Substitutions in a minibinder against a YdhG-like protein

The target is a YdhG-like domain-containing protein from Corynebacterium, with this sequence: MAVQHMTDETIAEFFADHLSRVDDDMQRAVALEVLEWVHEKYPELGVRIAWSQPMFTLDGTFIIGFSYAKKHMAIAPERAGIEKFADEFDARGLSYGKMMVRFPWPKDGKAESMPLDLLAKMIEFNMEDKRGMTTFWR

The starting binder is a 70-residue minibinder: SAEELFEALEEHYEEIKPSYTDEELIKIVASILKMMLDEGKATKEEVYDFVEKSEKIKKYKDELKKRLNQ

Here is the predicted structure of the unmutated complex.
Amino acid sequence: MAVQHMTDETIAEFFADHLSRVDDDMQRAVALEVLEWVHEKYPELGVRIAWSQPMFTLDGTFIIGFSYAKKHMAIAPERAGIEKFADEFDARGLSYGKMMVRFPWPKDGKAESMPLDLLAKMIEFNMEDKRGMTTFWR
Amino acid sequence: SAEELFEALEEHYEEIKPSYTDEELIKIVASILKMMLDEGKATKEEVYDFVEKSEKIKKYKDELKKRLNQ
């Protein structure tokens, strides 16, 4: 699949087709709101879709990626991001693998109930730790 | 390491597979593997070994190898 880069679109316009694959209306709205929140908070990050994964980049390097499942949103911060925050994942009872962490969909249907403070920490860690990199992945 | 990226690929595949057809999944996986090769993150031998042995991906191995030989 071709890589898609956001240019002049809004987040909603750019991701509309991709998010149409999320069947649940609440999950689709939460997914969109989280992407909007990241874009508003970190306007210097590029926005793209590659491998059917919404992702944010810094000067062409991968910073964070998203995928969606029936019970959770999955966050991909690379292995270093998982290792850096594993203790906090454990403390919050979050399930994680080696390369992604799972944020359960919020019971109240509100994006602000997602662990956005933790998402911000992961993004900021990667923005700093990967500063000056020339390859897409670590 | 190639191993880290192969694990990321497998985890991503597992997260998305309910939402995609086999044909779409093959294209997605092939795209990731091609970028790993283009970025020098894996050798062709490592990619072929992965497609032959991955319990999650090996069912697509013939089509993946075809796309990687193009």

The target's site includes two tryptophans (Trp51 and Trp137), neighboring methionines (Met99 and Met100) and basic residues such as Arg21 and Arg102. The binder's first helix runs past the methionine pair, and its second faces the tryptophans. All structures and outcomes described here are computed rather than measured. Each variant is made from, and compared with, the best design so far, called the parent.

For E11Y, the predicted binding verdict is unfavorable. In the first helix, the binder's Glu11 hydrogen-bonds to the target backbone from Lys98 to Met100. Tyrosine instead reaches the target's His72 and Arg102, while the binder's Glu15 loses packing against His72 and Ala74. The ring may be crowding its neighbor.

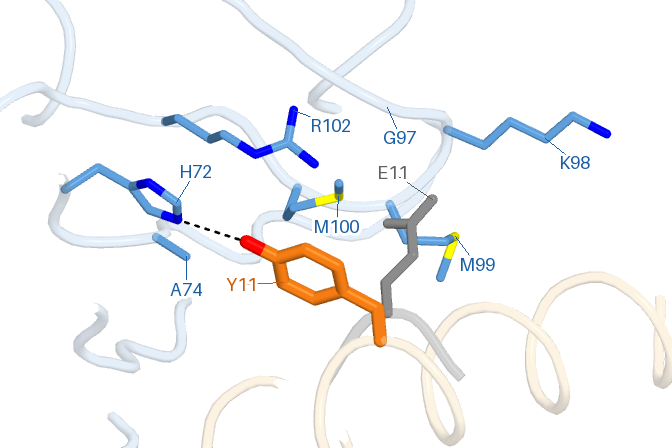
E11Y is shown near target His72, Met100 and Arg102, with the old side chain gray, the new one orange and target residues blue. Each close-up shows one of several predicted models, with close polar atoms joined by dashes; the text counts only contacts that most of the models share.

K41R has essentially no predicted effect on binding. In the loop after the second helix, arginine repeats lysine's hydrogen bonds to the backbone of the target's Trp137 and Arg138, apparently adding nothing. Lysine stays.

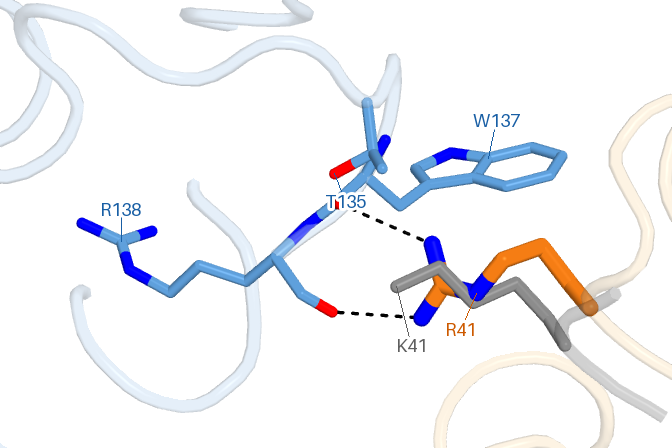
K41R is shown with target Thr135, Trp137 and Arg138.

Against the parent, E15L+E39Y is predicted to make a far poorer binder. The binder's Glu15 gives up a salt bridge to target Arg102 and a hydrogen bond to His72, and leucine merely touches target Ser67. On the second helix, Tyr39 trades a hydrogen bond to the target's Phe136 backbone for packing. Either polar loss could matter.

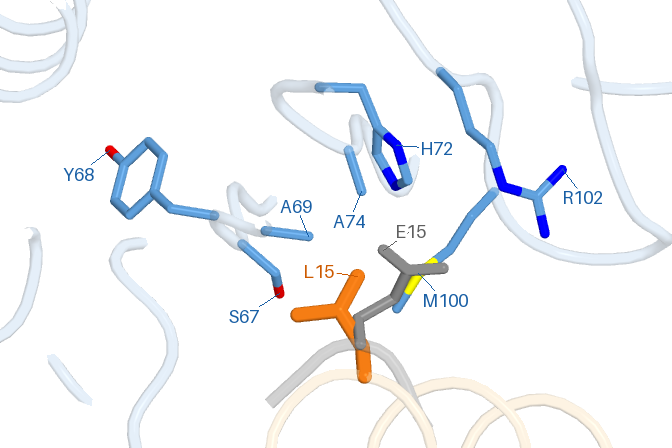
E15L is shown with target Ser67, His72 and Arg102.

Y20F+S31L is likely a large setback. In the loop between the helices, Phe20 keeps its packing but lacks the hydroxyl to bond with target Ser52. On the second helix, Leu31 loses serine's hydrogen bonds to target Trp51 and touches Ala2 instead. The two effects cannot be separated.

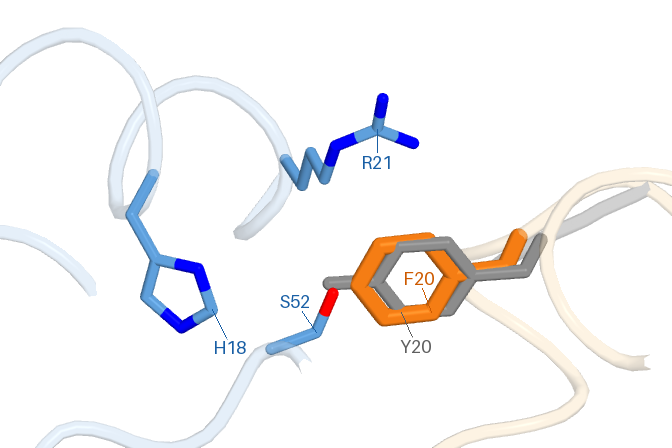
Y20F is shown with target His18, Arg21 and Ser52.

Carrying E11D, the binder improves in predicted binding and becomes the new parent. The shorter acid keeps its charge and still rests against target Met100, but gives up glutamate's hydrogen bonds to the target backbone. The contacts do not explain the gain.

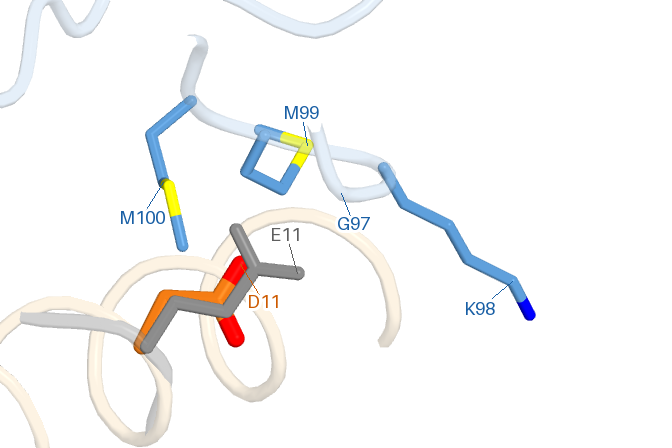
E11D is shown with target Gly97 through Met100.

For D11E+M35F, the computed verdict is neutral, and the parent stays. Glu11 recovers its old contacts, while Phe35, on the second helix, meets the same target aromatics as methionine: Trp51, Phe136 and Trp137. Since D11E undoes a gain, phenylalanine may be compensating.

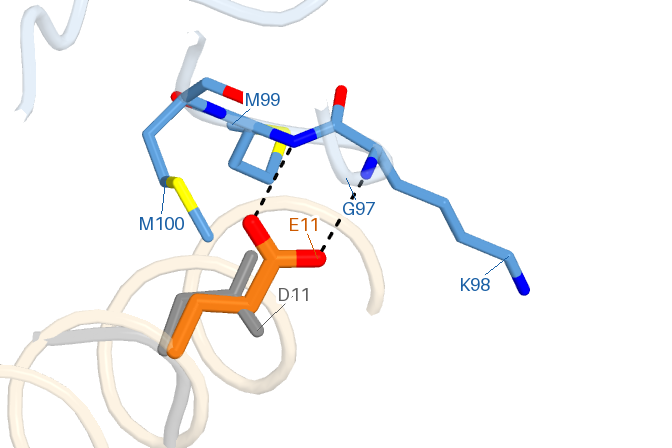
D11E is shown with target Gly97 through Met100.

H12F makes little difference to modelled binding and is not kept. The binder's His12, on the first helix, hydrogen-bonds to the target's Trp51 backbone and lies against Gln53. Phenylalanine loses that bond but adds contact with target Met100, plausibly an even trade.

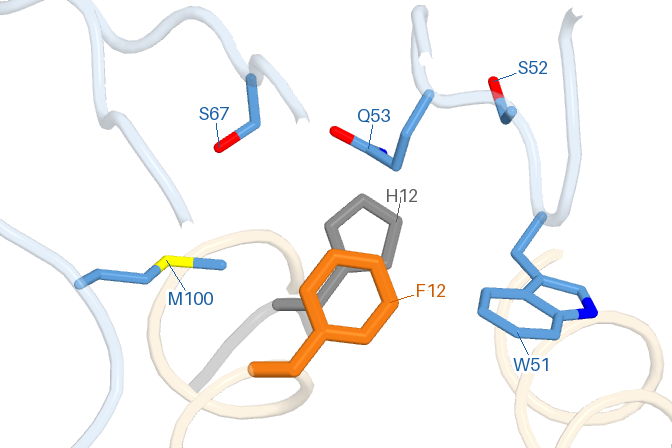
H12F is shown with target Trp51, Gln53 and Met100.

On the Asp11 parent, K41R is predicted to give a poorer binder. Arginine again reproduces lysine's contacts with target Trp137 and Arg138. The binder's Glu24 loses touch with target Met1, but that hardly explains the decline.

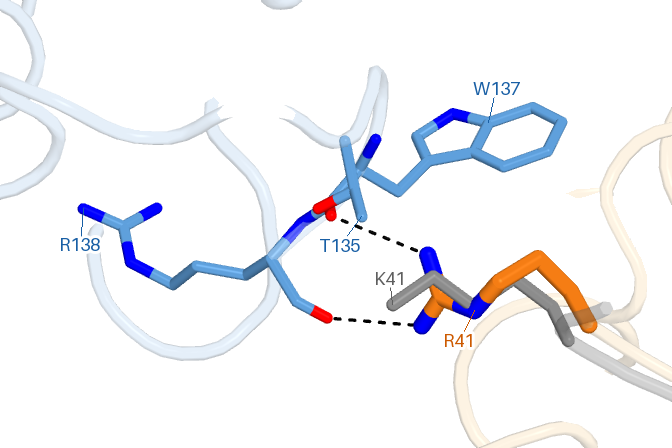
K41R is shown beside target Thr135, Trp137 and Arg138.

H12M+S31Y is expected to be a major setback. The binder cannot be placed reliably, so there are no new contacts to read. Both positions lie near target Trp51, where a bulky tyrosine might not fit, though the methionine could also be responsible.

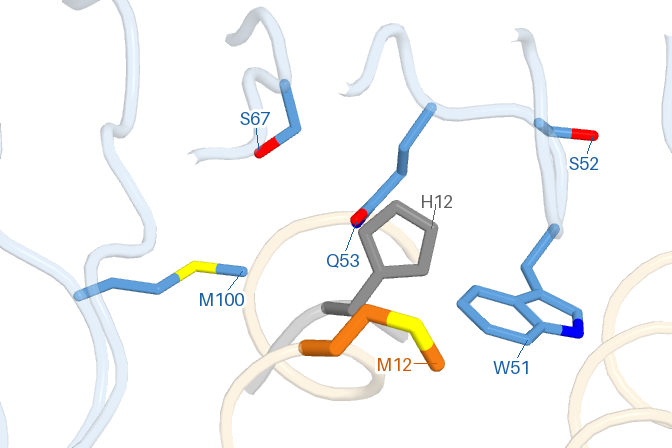
H12M is shown with target Trp51, Gln53 and Met100.

With E24Q, predicted binding is greatly impaired. Glu24, early in the binder's second helix, forms a salt bridge with target Arg21. Glutamine is similar in size and still touches target Met1, but it is uncharged, which points to the lost bridge as the cause.

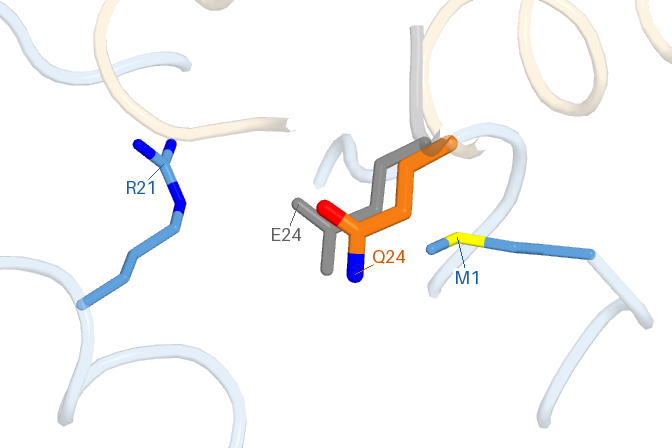
E24Q is shown with target Met1 and Arg21.

The computed verdict on S19Y is strongly unfavorable. At the end of the first helix, the backbone of the binder's Ser19 hydrogen-bonds to target Arg21. Tyrosine replaces that bond with packing, and the bond from binder Glu15 to target His72 also disappears. New contacts form elsewhere, suggesting that the large ring shifts how the binder sits.

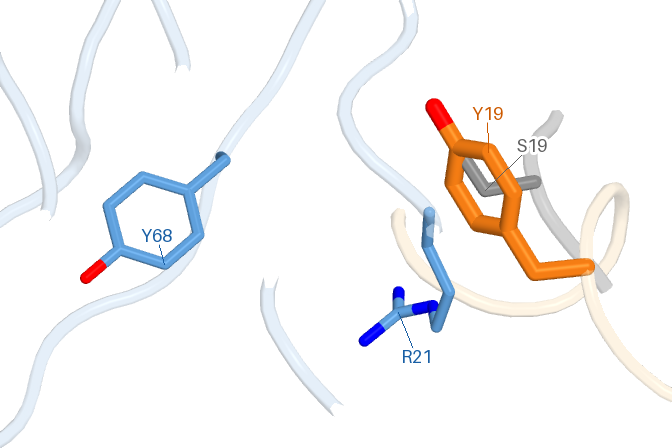
S19Y is shown with target Arg21 and Tyr68.

I28W has a large unfavorable effect on predicted binding. Ile28, on the second helix, nestles among the target's Met1, Trp51 and Ser52. With tryptophan, no trustworthy arrangement of the complex emerges, perhaps because the space cannot take so large a ring.

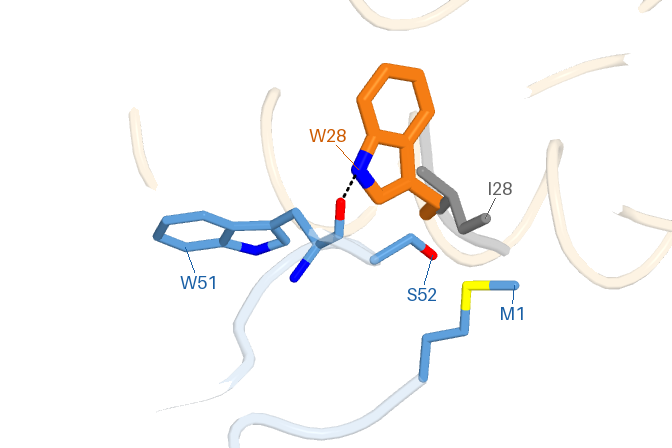
I28W is shown with target Met1, Trp51 and Ser52.

Against the parent, H12F+M35F is predicted to make a better binder, and both substitutions are carried forward. Phe12 lies against the target's Trp51, Gln53 and Met100, and Phe35 against Trp51, Phe136 and Trp137. H12F alone is neutral on the same parent, so M35F appears to supply the gain, alone or in cooperation with Phe12. A rigid ring may fit this aromatic cluster better than flexible methionine does.

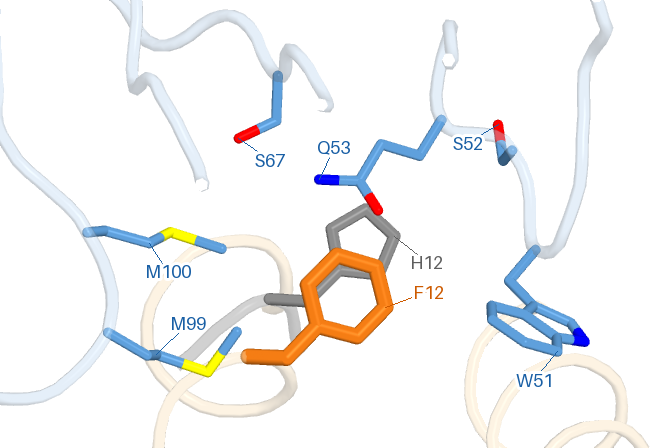
H12F is shown with target Trp51, Gln53, Met99 and Met100.

I16A is likely a severe setback. Ile16, on the first helix, only grazes target Ser67, and alanine makes no lasting contact. However, binder Phe12 loses target Met100, and binder Tyr20 loses its bond to the target's Ser52 backbone. Isoleucine may therefore work by bracing its neighbors.

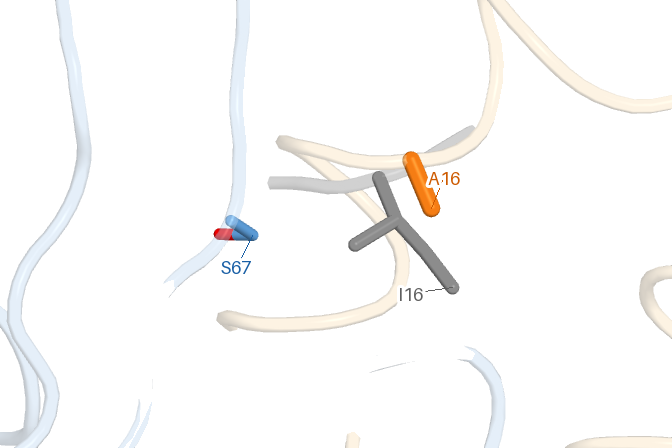
I16A is shown with target Ser67.

Carrying E15Q+I32D, the binder is greatly impaired in modelled binding, and its position on the target becomes uncertain. One substitution removes the charge that pairs with target Arg102, and the other puts an acid where the second helix's Ile32 meets target Trp51. Either could be costly.

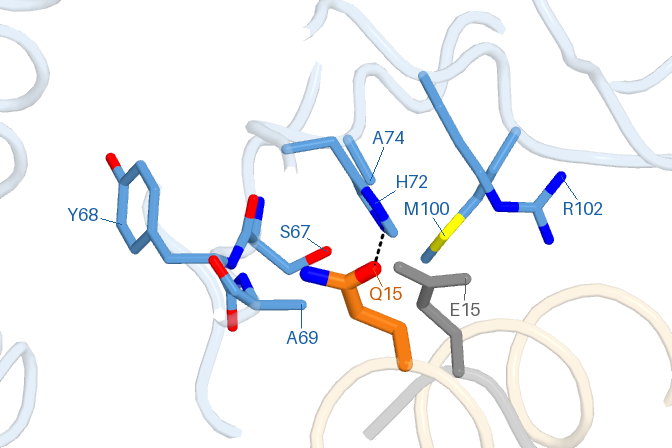
E15Q is shown with target His72, Met100 and Arg102.

For K41R on the parent with Phe12 and Phe35, the predicted verdict is favorable, and arginine is kept. Here the binder's Lys41 only rests against target Thr135, so arginine restores hydrogen bonds to the backbone of Trp137 and Arg138. In the earlier parents lysine already makes those bonds, which may be why the same substitution helps only now.

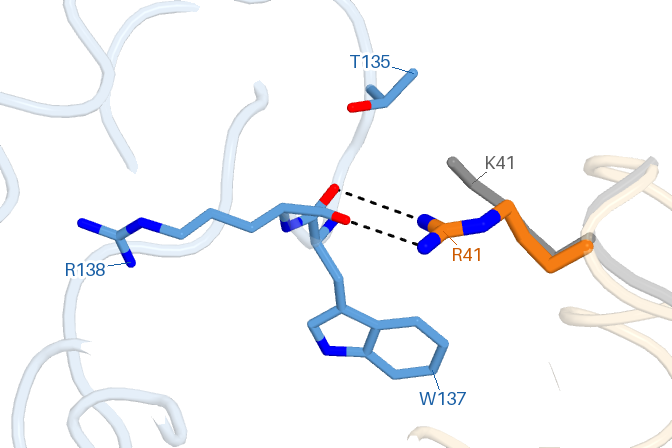
K41R is shown near target Thr135, Trp137 and Arg138.

K27M has no appreciable computed effect and is not kept. On the second helix, methionine settles against target Met1, which lysine only brushes. Meanwhile the binder's Ser31 switches its hydrogen bond from target Trp51 to the Met1 backbone, so gains and losses may cancel.

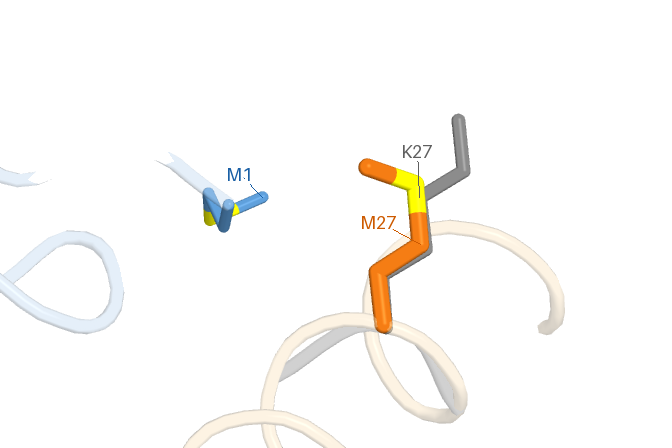
K27M is shown with target Met1.

Relative to the parent, E15A is predicted to leave a poorer binder. Alanine still touches target Met100 but can form neither the salt bridge to Arg102 nor the hydrogen bond to His72. This single substitution supports the idea that glutamate's polar contacts matter.

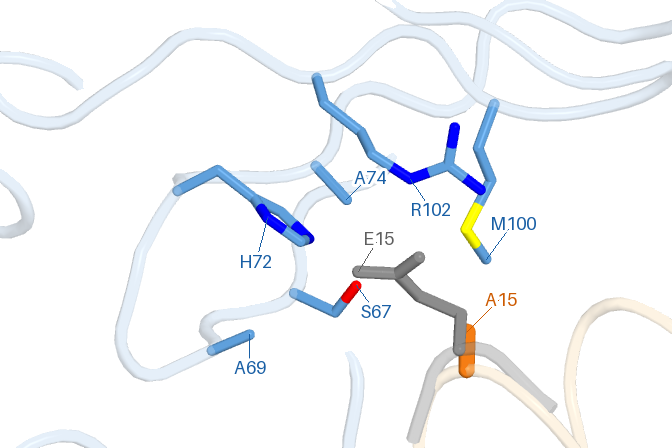
E15A is shown with target His72, Met100 and Arg102.

D11L+F35T is expected to be a large setback. Leu11 lies against target Lys98, whereas aspartate touches Met99, and the small Thr35 keeps both target tryptophans but loses Phe136. Removing an acid near a lysine and shrinking the aromatic contact are both plausible costs.

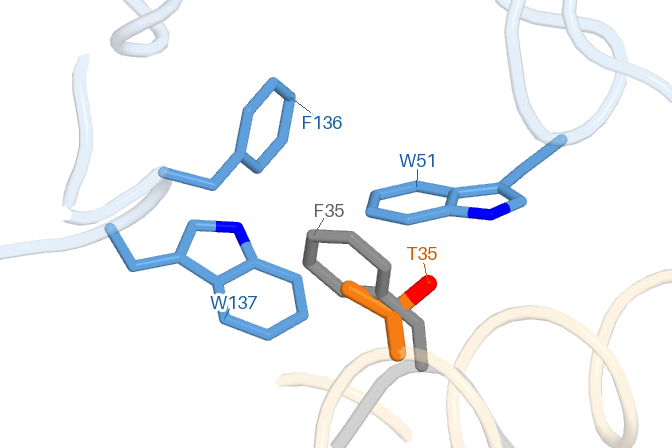
F35T is shown with target Trp51, Phe136 and Trp137.

The best design overall carries E11D+H12F+M35F+K41R. It is predicted to bind far better than the start, with a confidently modelled interface, and has this sequence: SAEELFEALEDFYEEIKPSYTDEELIKIVASILKFMLDEGRATKEEVYDFVEKSEKIKKYKDELKKRLNQ

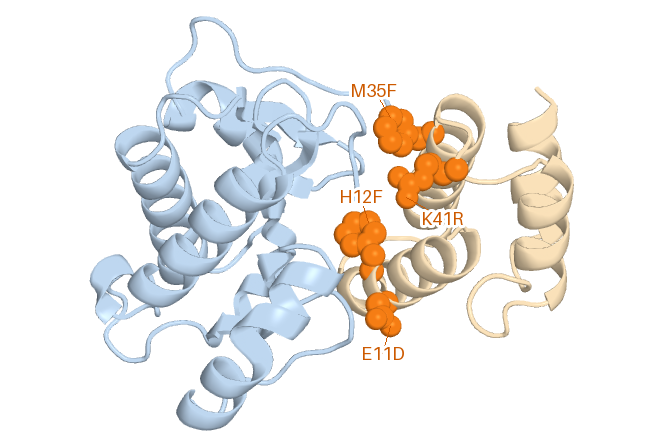
The final complex is shown with the target pale blue, the binder pale orange and the side chains that differ from the start as orange spheres.

For this target, the predictions favor a hydrophobic center with polar anchors around it. On the binder, Ile28, Ile32 and Phe35 cover target Trp51, while Leu5, Phe35 and Met36 meet target Trp137. Phenylalanine is favored at binder positions 12 and 35 together, and Ile16 seems to provide support. The favored anchors are acids at binder positions 15 and 24, facing target Arg102 and Arg21, with a short acid preferred at 11. Arginine at 41 helps where lysine no longer bonds to the target's C-terminal backbone.

The predictions also favor keeping the binder's hydrogen-bonding Ser19, Tyr20 and Ser31, although the evidence for the latter two, as for Ile32, comes only from paired substitutions. They disfavor large rings at 19 and 28, trimming 16 to alanine, and removing the charge at 15 or 24.